# Designing a minibinder against the antitoxin HicB

HicB is the antitoxin of the bacterial HicAB toxin–antitoxin system. The site addressed here spanned a strand surface with its adjoining loops and a neighbouring helix rich in acidic residues.

Target sequence: MKTVEVIVEHAGKNLSAYIEDAPVITVGNDMREIEDNMREAIELYLEDNSNPCEVLSGEFELKFKIDAATFINYYSNIFTKAALSRITGINERQLWHYAAGVHKPRRQQLEKIQKGIQALSKELSAINLL

Starting minibinder, 70 residues: MRLPLESDDPEVQAAIDELQARLDGKDSVTEVMAVFAEFRREHPHAGEVVAAAYQQLRQEWRELRRQRRQ

Structure prediction before any mutation:
């Protein structure tokens, strides 16, 4: 089963998503809406197109990708740069540069961000409030 | 295709007008999606306009799908 990459980026306060090798785009307020809305957009495209792009033919799964700048800016309502620094191990100045688009993180820095947010997600999922 | 959007903000209205001009003569979901994809790429600052316009058209497309099933 092949994987179709969906690129997620800023749309002001919201997110937009697109597929590079197909004329399919959607928008949403959060990642859950983006996933639901992209699946709907693909269905509409396939209904409207009897001869679809190769990337969307056959069976496939979606993989949502987001760049560091978009991630940091979109989640700035939840995480300060200081908070992101603590969960990722990346200093605040560097996170600020990624958010501004001045520097793009290399693979290892992207892995630190990924690892940090995944570790936090796992920890939060295990918490039960009294 | 006609956008059901208007704004009192001249900058926002100008973006709506430009997007509308690109949508003129486009009738299919595929054509409309391609216009949005190109417009968004060329005008990265217009994300709120794109989001608002796309949400309105999605409702229209959902209604059309429902009518076709009936």
């Amino acid at each position: 089963m092949k994987t179709v990459e969906v690129i997620v980026e800023h749309a002001g306060k919201n997110l937009s998503a697109y597929i590079e090798d197909a004329p399919v785009i959607t928008v949403g307020n959060d990642m859950r809406e983006i996933e639901d809305n992209m699946r709907e957009a693909i269905e509409l495209y396939l209904e409207d197109n009897s001869n679809p792009c190769e990337v969307l033919s056959g069976e496939f799964e979606l993989k949502f990708k987001i760049d560091a700048a978009t991630f940091i800016n979109y989640y700035s309502n939840i995480f300060t740069k200081a908070a992101l620094s603590r969960i990722t191990g990346i200093n605040e100045r560097q996170l600020w540069h990624y958010a501004a688009g001045v520097h793009k993180p290399r693979r290892q820095q992207l892995e630190k961000i990924q690892k940090g947010i995944q570790a936090l997600s796992k920890e939060l999922s295990a918490i039960n409030l009294l | 295709m006609r956008l059901p959007l208007e704004s009192d903000d001249p900058e926002v209205q100008a973006a709506i007008d430009e997007l509308q001009a690109r949508l003129d003569g486009k009738d299919s979901v595929t054509e409309v999606m391609a216009v949005f994809a190109e417009f968004r790429r060329e005008h990265p600052h217009a994300g709120e306009v794109v989001a608002a316009a796309y949400q309105q058209l999605r409702q229209e497309w959902r209604e059309l799908r429902r009518q076709r099933r009936q």

All structures and binding effects were predicted from computer models, and none was measured.

At the start, binder V29, T30, W61, R62 and R65 lay along the target helix, while binder R40 and Y54 met the strands, and M33 and R58 bridged the two regions. Each design was made from the baseline, meaning the best design up to that point.

## The binder's second helix and its surroundings

The first design combined M to E at position 33 with R to A at position 40, and its predicted binding fell far below the baseline's. Binder M33 had rested against target V24 and A41, while R40 had formed a salt bridge to target E9 and hydrogen bonds to H10 and S16. The variant could not be placed reliably. Charge in a nonpolar patch and loss of the arginine's bonds were both plausible causes.

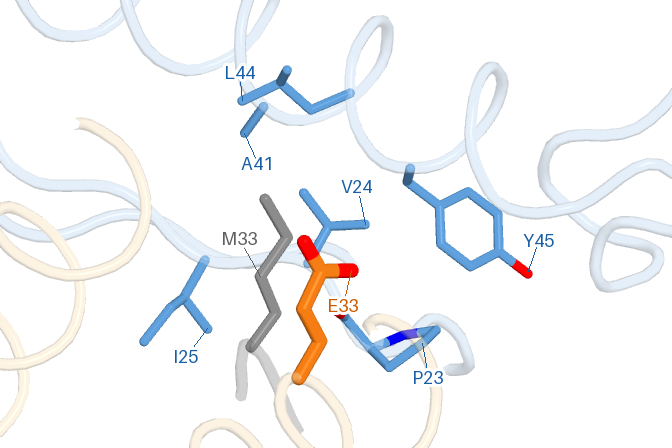
M to E at binder position 33, with the old side chain gray, the new one orange and target residues, including V24, A41 and Y45, blue. These views use one predicted model apiece and draw its polar contacts as dashes; some don't hold up in repeat predictions, and the text doesn't count them.

With V to T at position 32 and Q to R at position 56, the predicted interaction was essentially undisturbed. Neither position, in the second and third helices respectively, held a lasting target contact before or after, and the replacements were not kept.

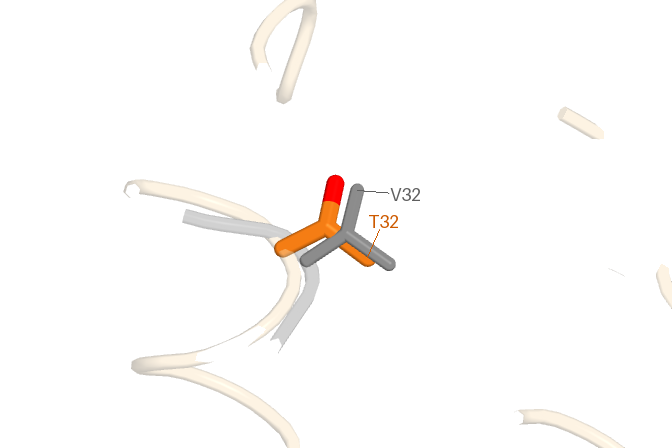
V to T at binder position 32, with no target residue near enough to draw.

Swapped into the baseline, M to Y at position 33 and R to Y at position 40 impaired predicted binding. No dependable arrangement of the complex emerged. Tyrosine could not reproduce the salt bridge to target E9, and its ring may have fitted less easily than flexible methionine beside target V24.

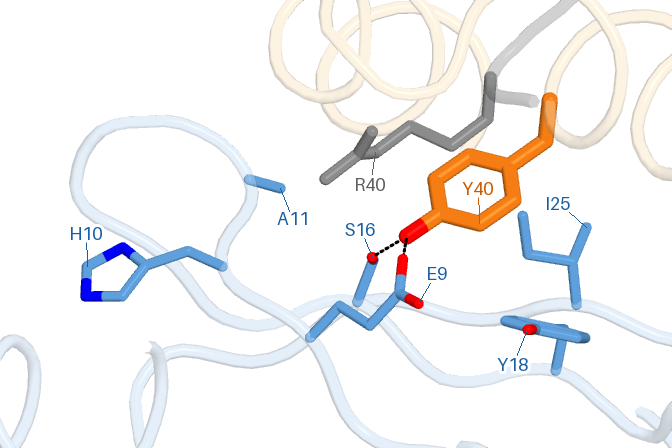
R to Y at binder position 40, near target E9, H10 and S16.

## The target's strands and the flanks of the site

The design with E to D at position 48 and Q to R at position 55 outperformed the baseline in predicted binding. Both third-helix positions kept their contacts, with target G12 and V27 respectively. The shorter aspartate added a hydrogen bond to the backbone of target K13, and the longer arginine reached target N14 and N29 with hydrogen bonds. Either may have helped, and both were carried forward.

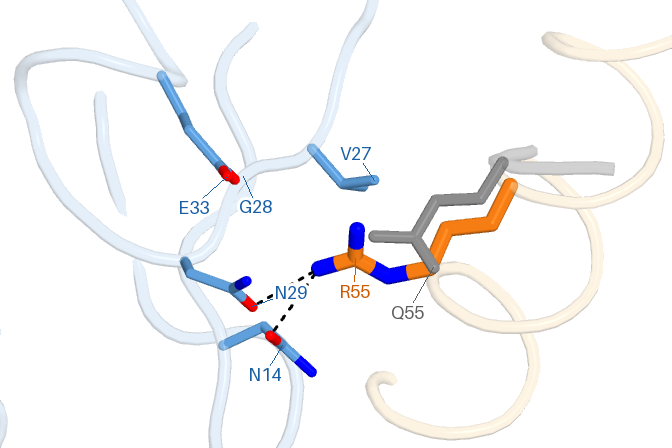
Q to R at binder position 55, near target N14, V27 and N29.

After S to E at position 28 and W to I at position 61, the modelled interaction was severely undermined. Binder S28, in a loop, had grazed target D48, and W61 had covered target L44. The new binding geometry was uncertain, but repulsion between acids and reduced cover for the leucine could each have contributed.

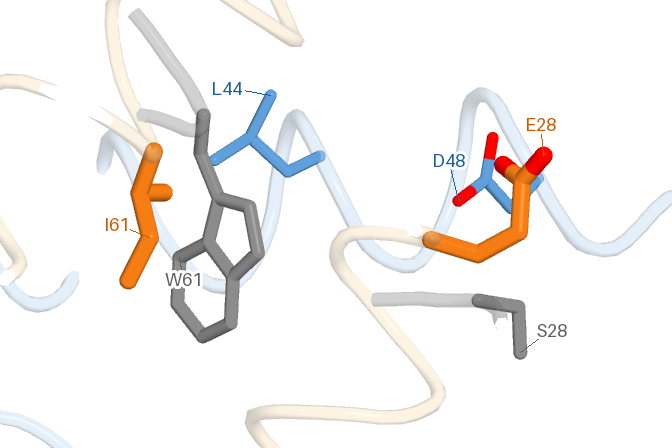
S to E at binder position 28 and W to I at position 61, with target L44 and D48.

Introducing V to F at position 50 greatly boosted predicted binding. Valine at this third-helix position had made no consistent target contact, whereas phenylalanine lay against target A11, S16, I25 and V27. The ring apparently filled a largely nonpolar space beyond valine's reach, outweighing the loss of binder F36's packing against target I25. The replacement joined the baseline.

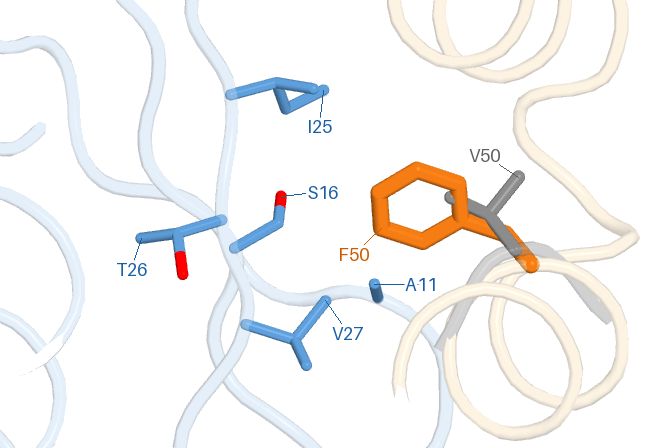
V to F at binder position 50, near target A11, S16, I25 and V27.

The design with D to Y at position 48 was predicted to underperform the baseline by a wide margin. Tyrosine only brushed target A11 and G12, and the hydrogen bond to the K13 backbone disappeared. Binder R40 also lost its bond to target H10, suggesting that the bulky ring disturbed the fit along this loop.

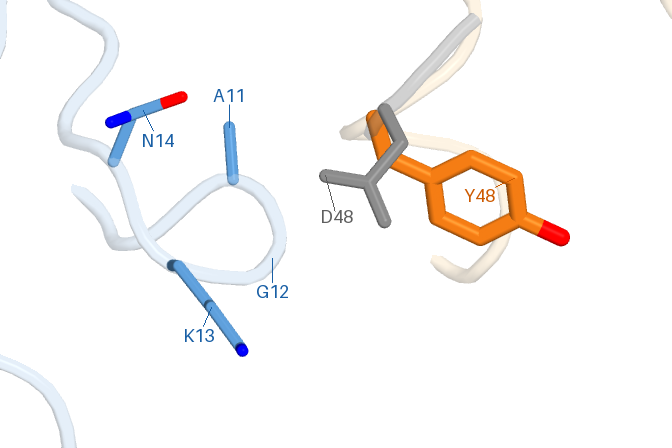
D to Y at binder position 48, near target A11, G12 and K13.

Replacing P with L at position 4 left the computed interaction about the same. Neither residue engaged the target from this loop near the binder's N terminus, and proline stayed.

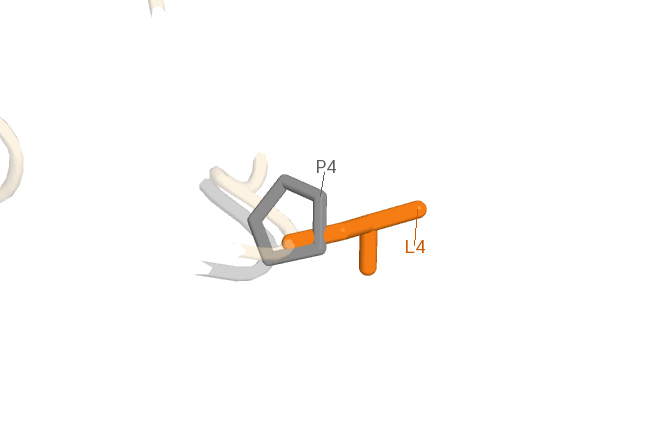
P to L at binder position 4, with no target residue in drawing range.

## Across the target's helix and strands

Placed in the baseline together, G to V at position 47 and R to Q at position 62 sharply impaired predicted binding. Glutamine hydrogen-bonded to target E40 but gave up arginine's salt bridge to it and bond to N37. Valine pressed on target A11, which glycine had only skimmed, and binder D48 lost its bond to target K13. Lost charge pairing or crowding at the loop could have been responsible.

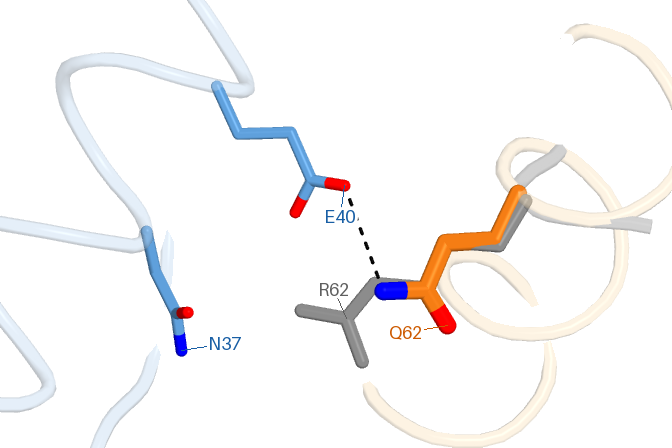
R to Q at binder position 62, near target N37 and E40.

The design with D to E at position 48 and F to V at position 50 trailed far behind the baseline in predicted binding. These returns to the starting residues removed the bond to target K13 and reduced the ring's broad strand contact to a faint touch on I25. Binder F36 regained its contact with target I25, evidently without compensating.

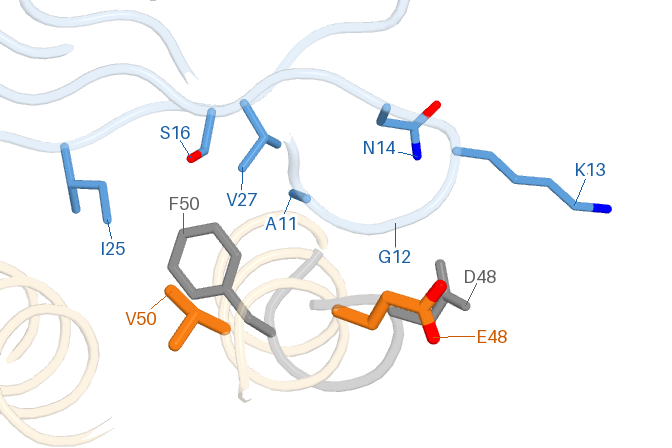
D to E at binder position 48 and F to V at position 50, near target G12, K13, I25 and V27.

Owing to M to F at position 33 and F to W at position 36, the predicted interaction was much weakened. Both larger side chains met target I25, and binder F33 also reached target P23 while leaving Y45. However, binder R40 and F50 lost contact with target A11, so the added bulk may have shifted the binder away from that end of the site.

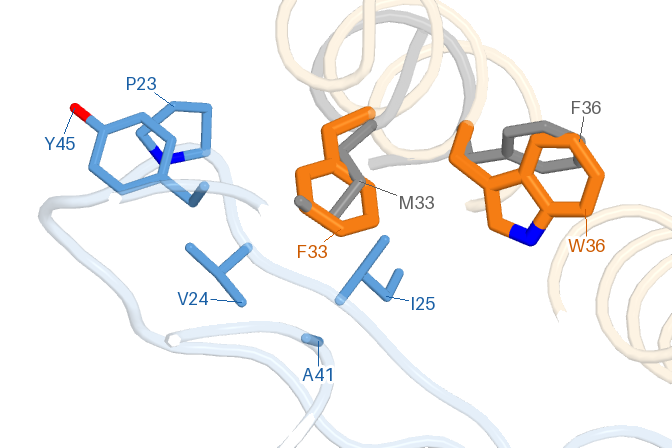
M to F at binder position 33 and F to W at position 36, near target P23, V24, I25 and A41.

Swapping in M to I at position 33 and R to P at position 58 heavily impaired predicted binding. Binder R58 had hydrogen-bonded to target T26 and the V27 backbone, and the variant had no trustworthy placement. Proline could not supply those bonds and probably disrupted the third helix, though branched isoleucine may also have fitted poorly against target V24 and A41.

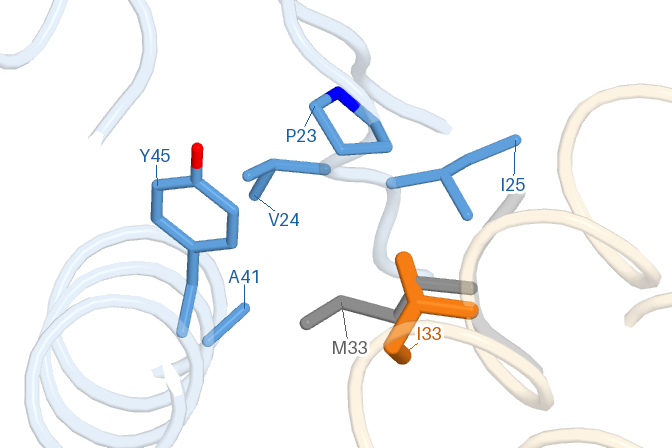
M to I at binder position 33, near target V24, A41 and Y45.

The design with S to G at position 28 and Y to M at position 54 paralleled the baseline in predicted binding and was not kept. Glycine, like serine, hardly met target D48. Methionine lost tyrosine's hydrogen bond to the target I25 backbone but still covered I25, T26 and V27. That packing may have sufficed, or a new salt bridge from binder R58 to target E40 may have offset the loss.

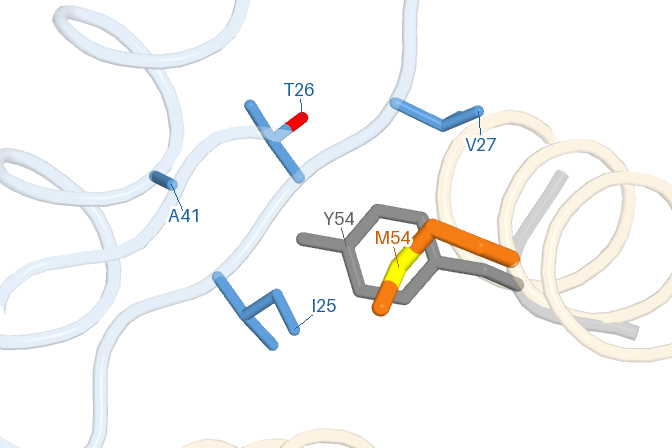
Y to M at binder position 54, near target I25, T26 and V27.

With G to M at position 47 and F to N at position 50, the computed interaction was strongly undermined. Methionine gained contact with target E9 and A11, but small, polar asparagine scarcely reached I25, probably leaving the nonpolar patch poorly covered. Hydrogen bonds to the target backbone at H10 and K13 also vanished.

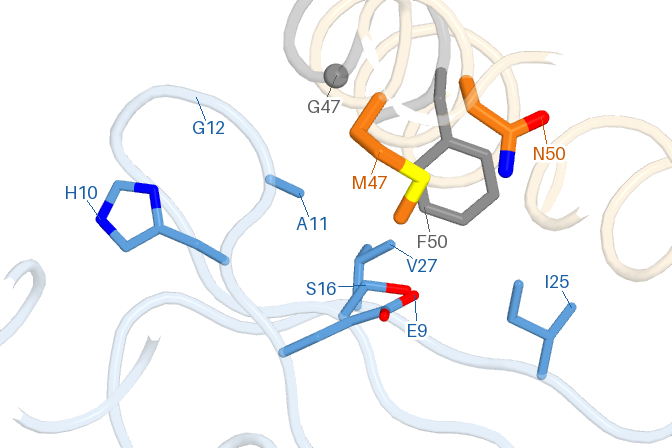
G to M at binder position 47 and F to N at position 50, near target E9, A11, I25 and V27.

## The periphery and the strand patch

Added to the baseline, M to P at position 1 and L to I at position 57 boosted predicted binding. Neither the terminal position nor the third-helix one made a steady target contact before or after, so the contacts did not explain the gain. Both replacements were carried forward.

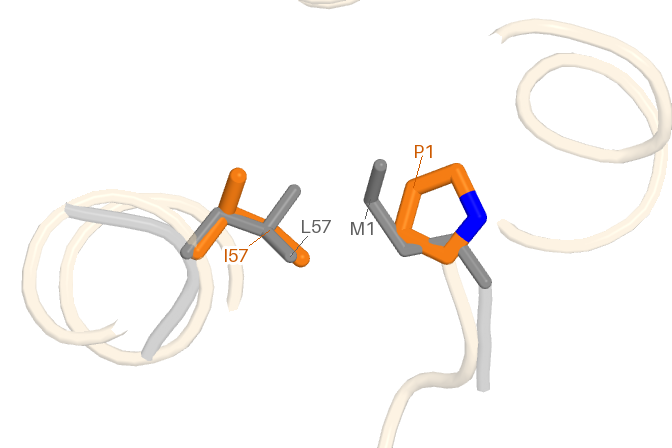
M to P at binder position 1 and L to I at position 57, with no target residue close enough to show.

The design with V to N at position 29 and F to N at position 50 greatly underperformed the baseline in predicted binding. Binder N29 still lay against target L44 and bonded through its backbone to target D48. Binder N50 again lost nearly all of the ring's strand contacts, making it the likelier cause, although it was not tested alone.

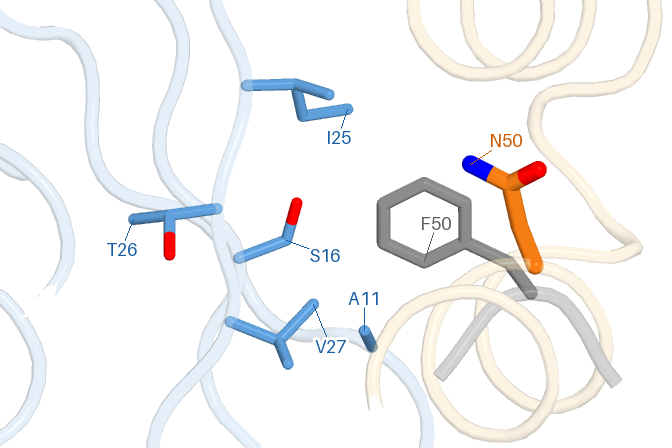
F to N at binder position 50, near target A11, S16, I25 and V27.

After V to A at position 29, the modelled interaction was little changed. Alanine kept the contact with target L44 and traded packing against target D48 for a backbone hydrogen bond, suggesting that valine's extra bulk was dispensable. The baseline retained valine.

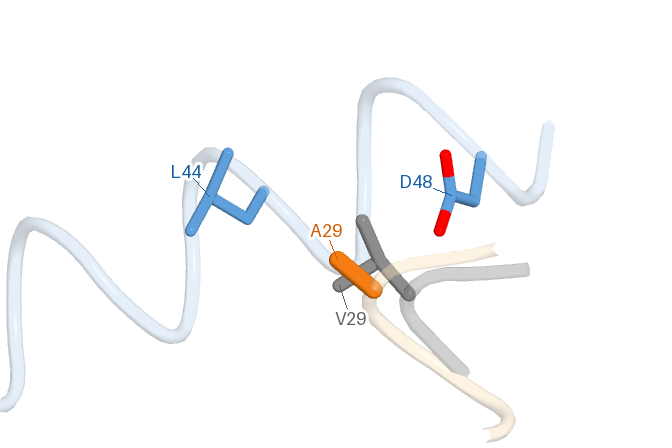
V to A at binder position 29, near target L44 and D48.

## The whole interface

The best design carried M to P at position 1, E to D at position 48, V to F at position 50, Q to R at position 55 and L to I at position 57. Its interface was modelled with confidence, and its predicted binding far exceeded that of the start.

Final sequence: PRLPLESDDPEVQAAIDELQARLDGKDSVTEVMAVFAEFRREHPHAGDVFAAAYRQIRQEWRELRRQRRQ

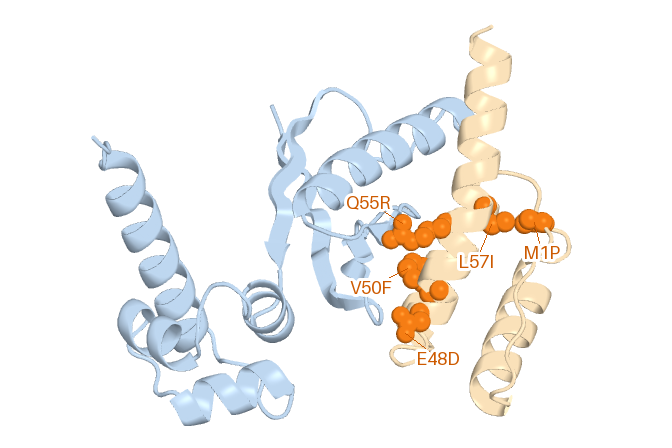
The final complex, with the target pale blue, the binder pale orange and side chains that differ from the start as orange spheres.

The predictions most clearly favored phenylalanine at binder position 50, covering target A11, S16, I25 and V27. Around it they favored a short acid at binder position 48 together with arginine at 55, and a sizeable packing residue at 54. The best design also kept binder M33 and W61 on nonpolar surfaces, T30 and R58 as hydrogen-bond partners, and arginines at 40, 62 and 65 opposite target glutamates, though none of these was tested alone.

The predictions disfavored tyrosine at binder position 48. They also disfavored paired replacements that shrank binder residue 50 or 61, enlarged G47, replaced M33, removed the charge at 40 or 62, or put proline into the third helix.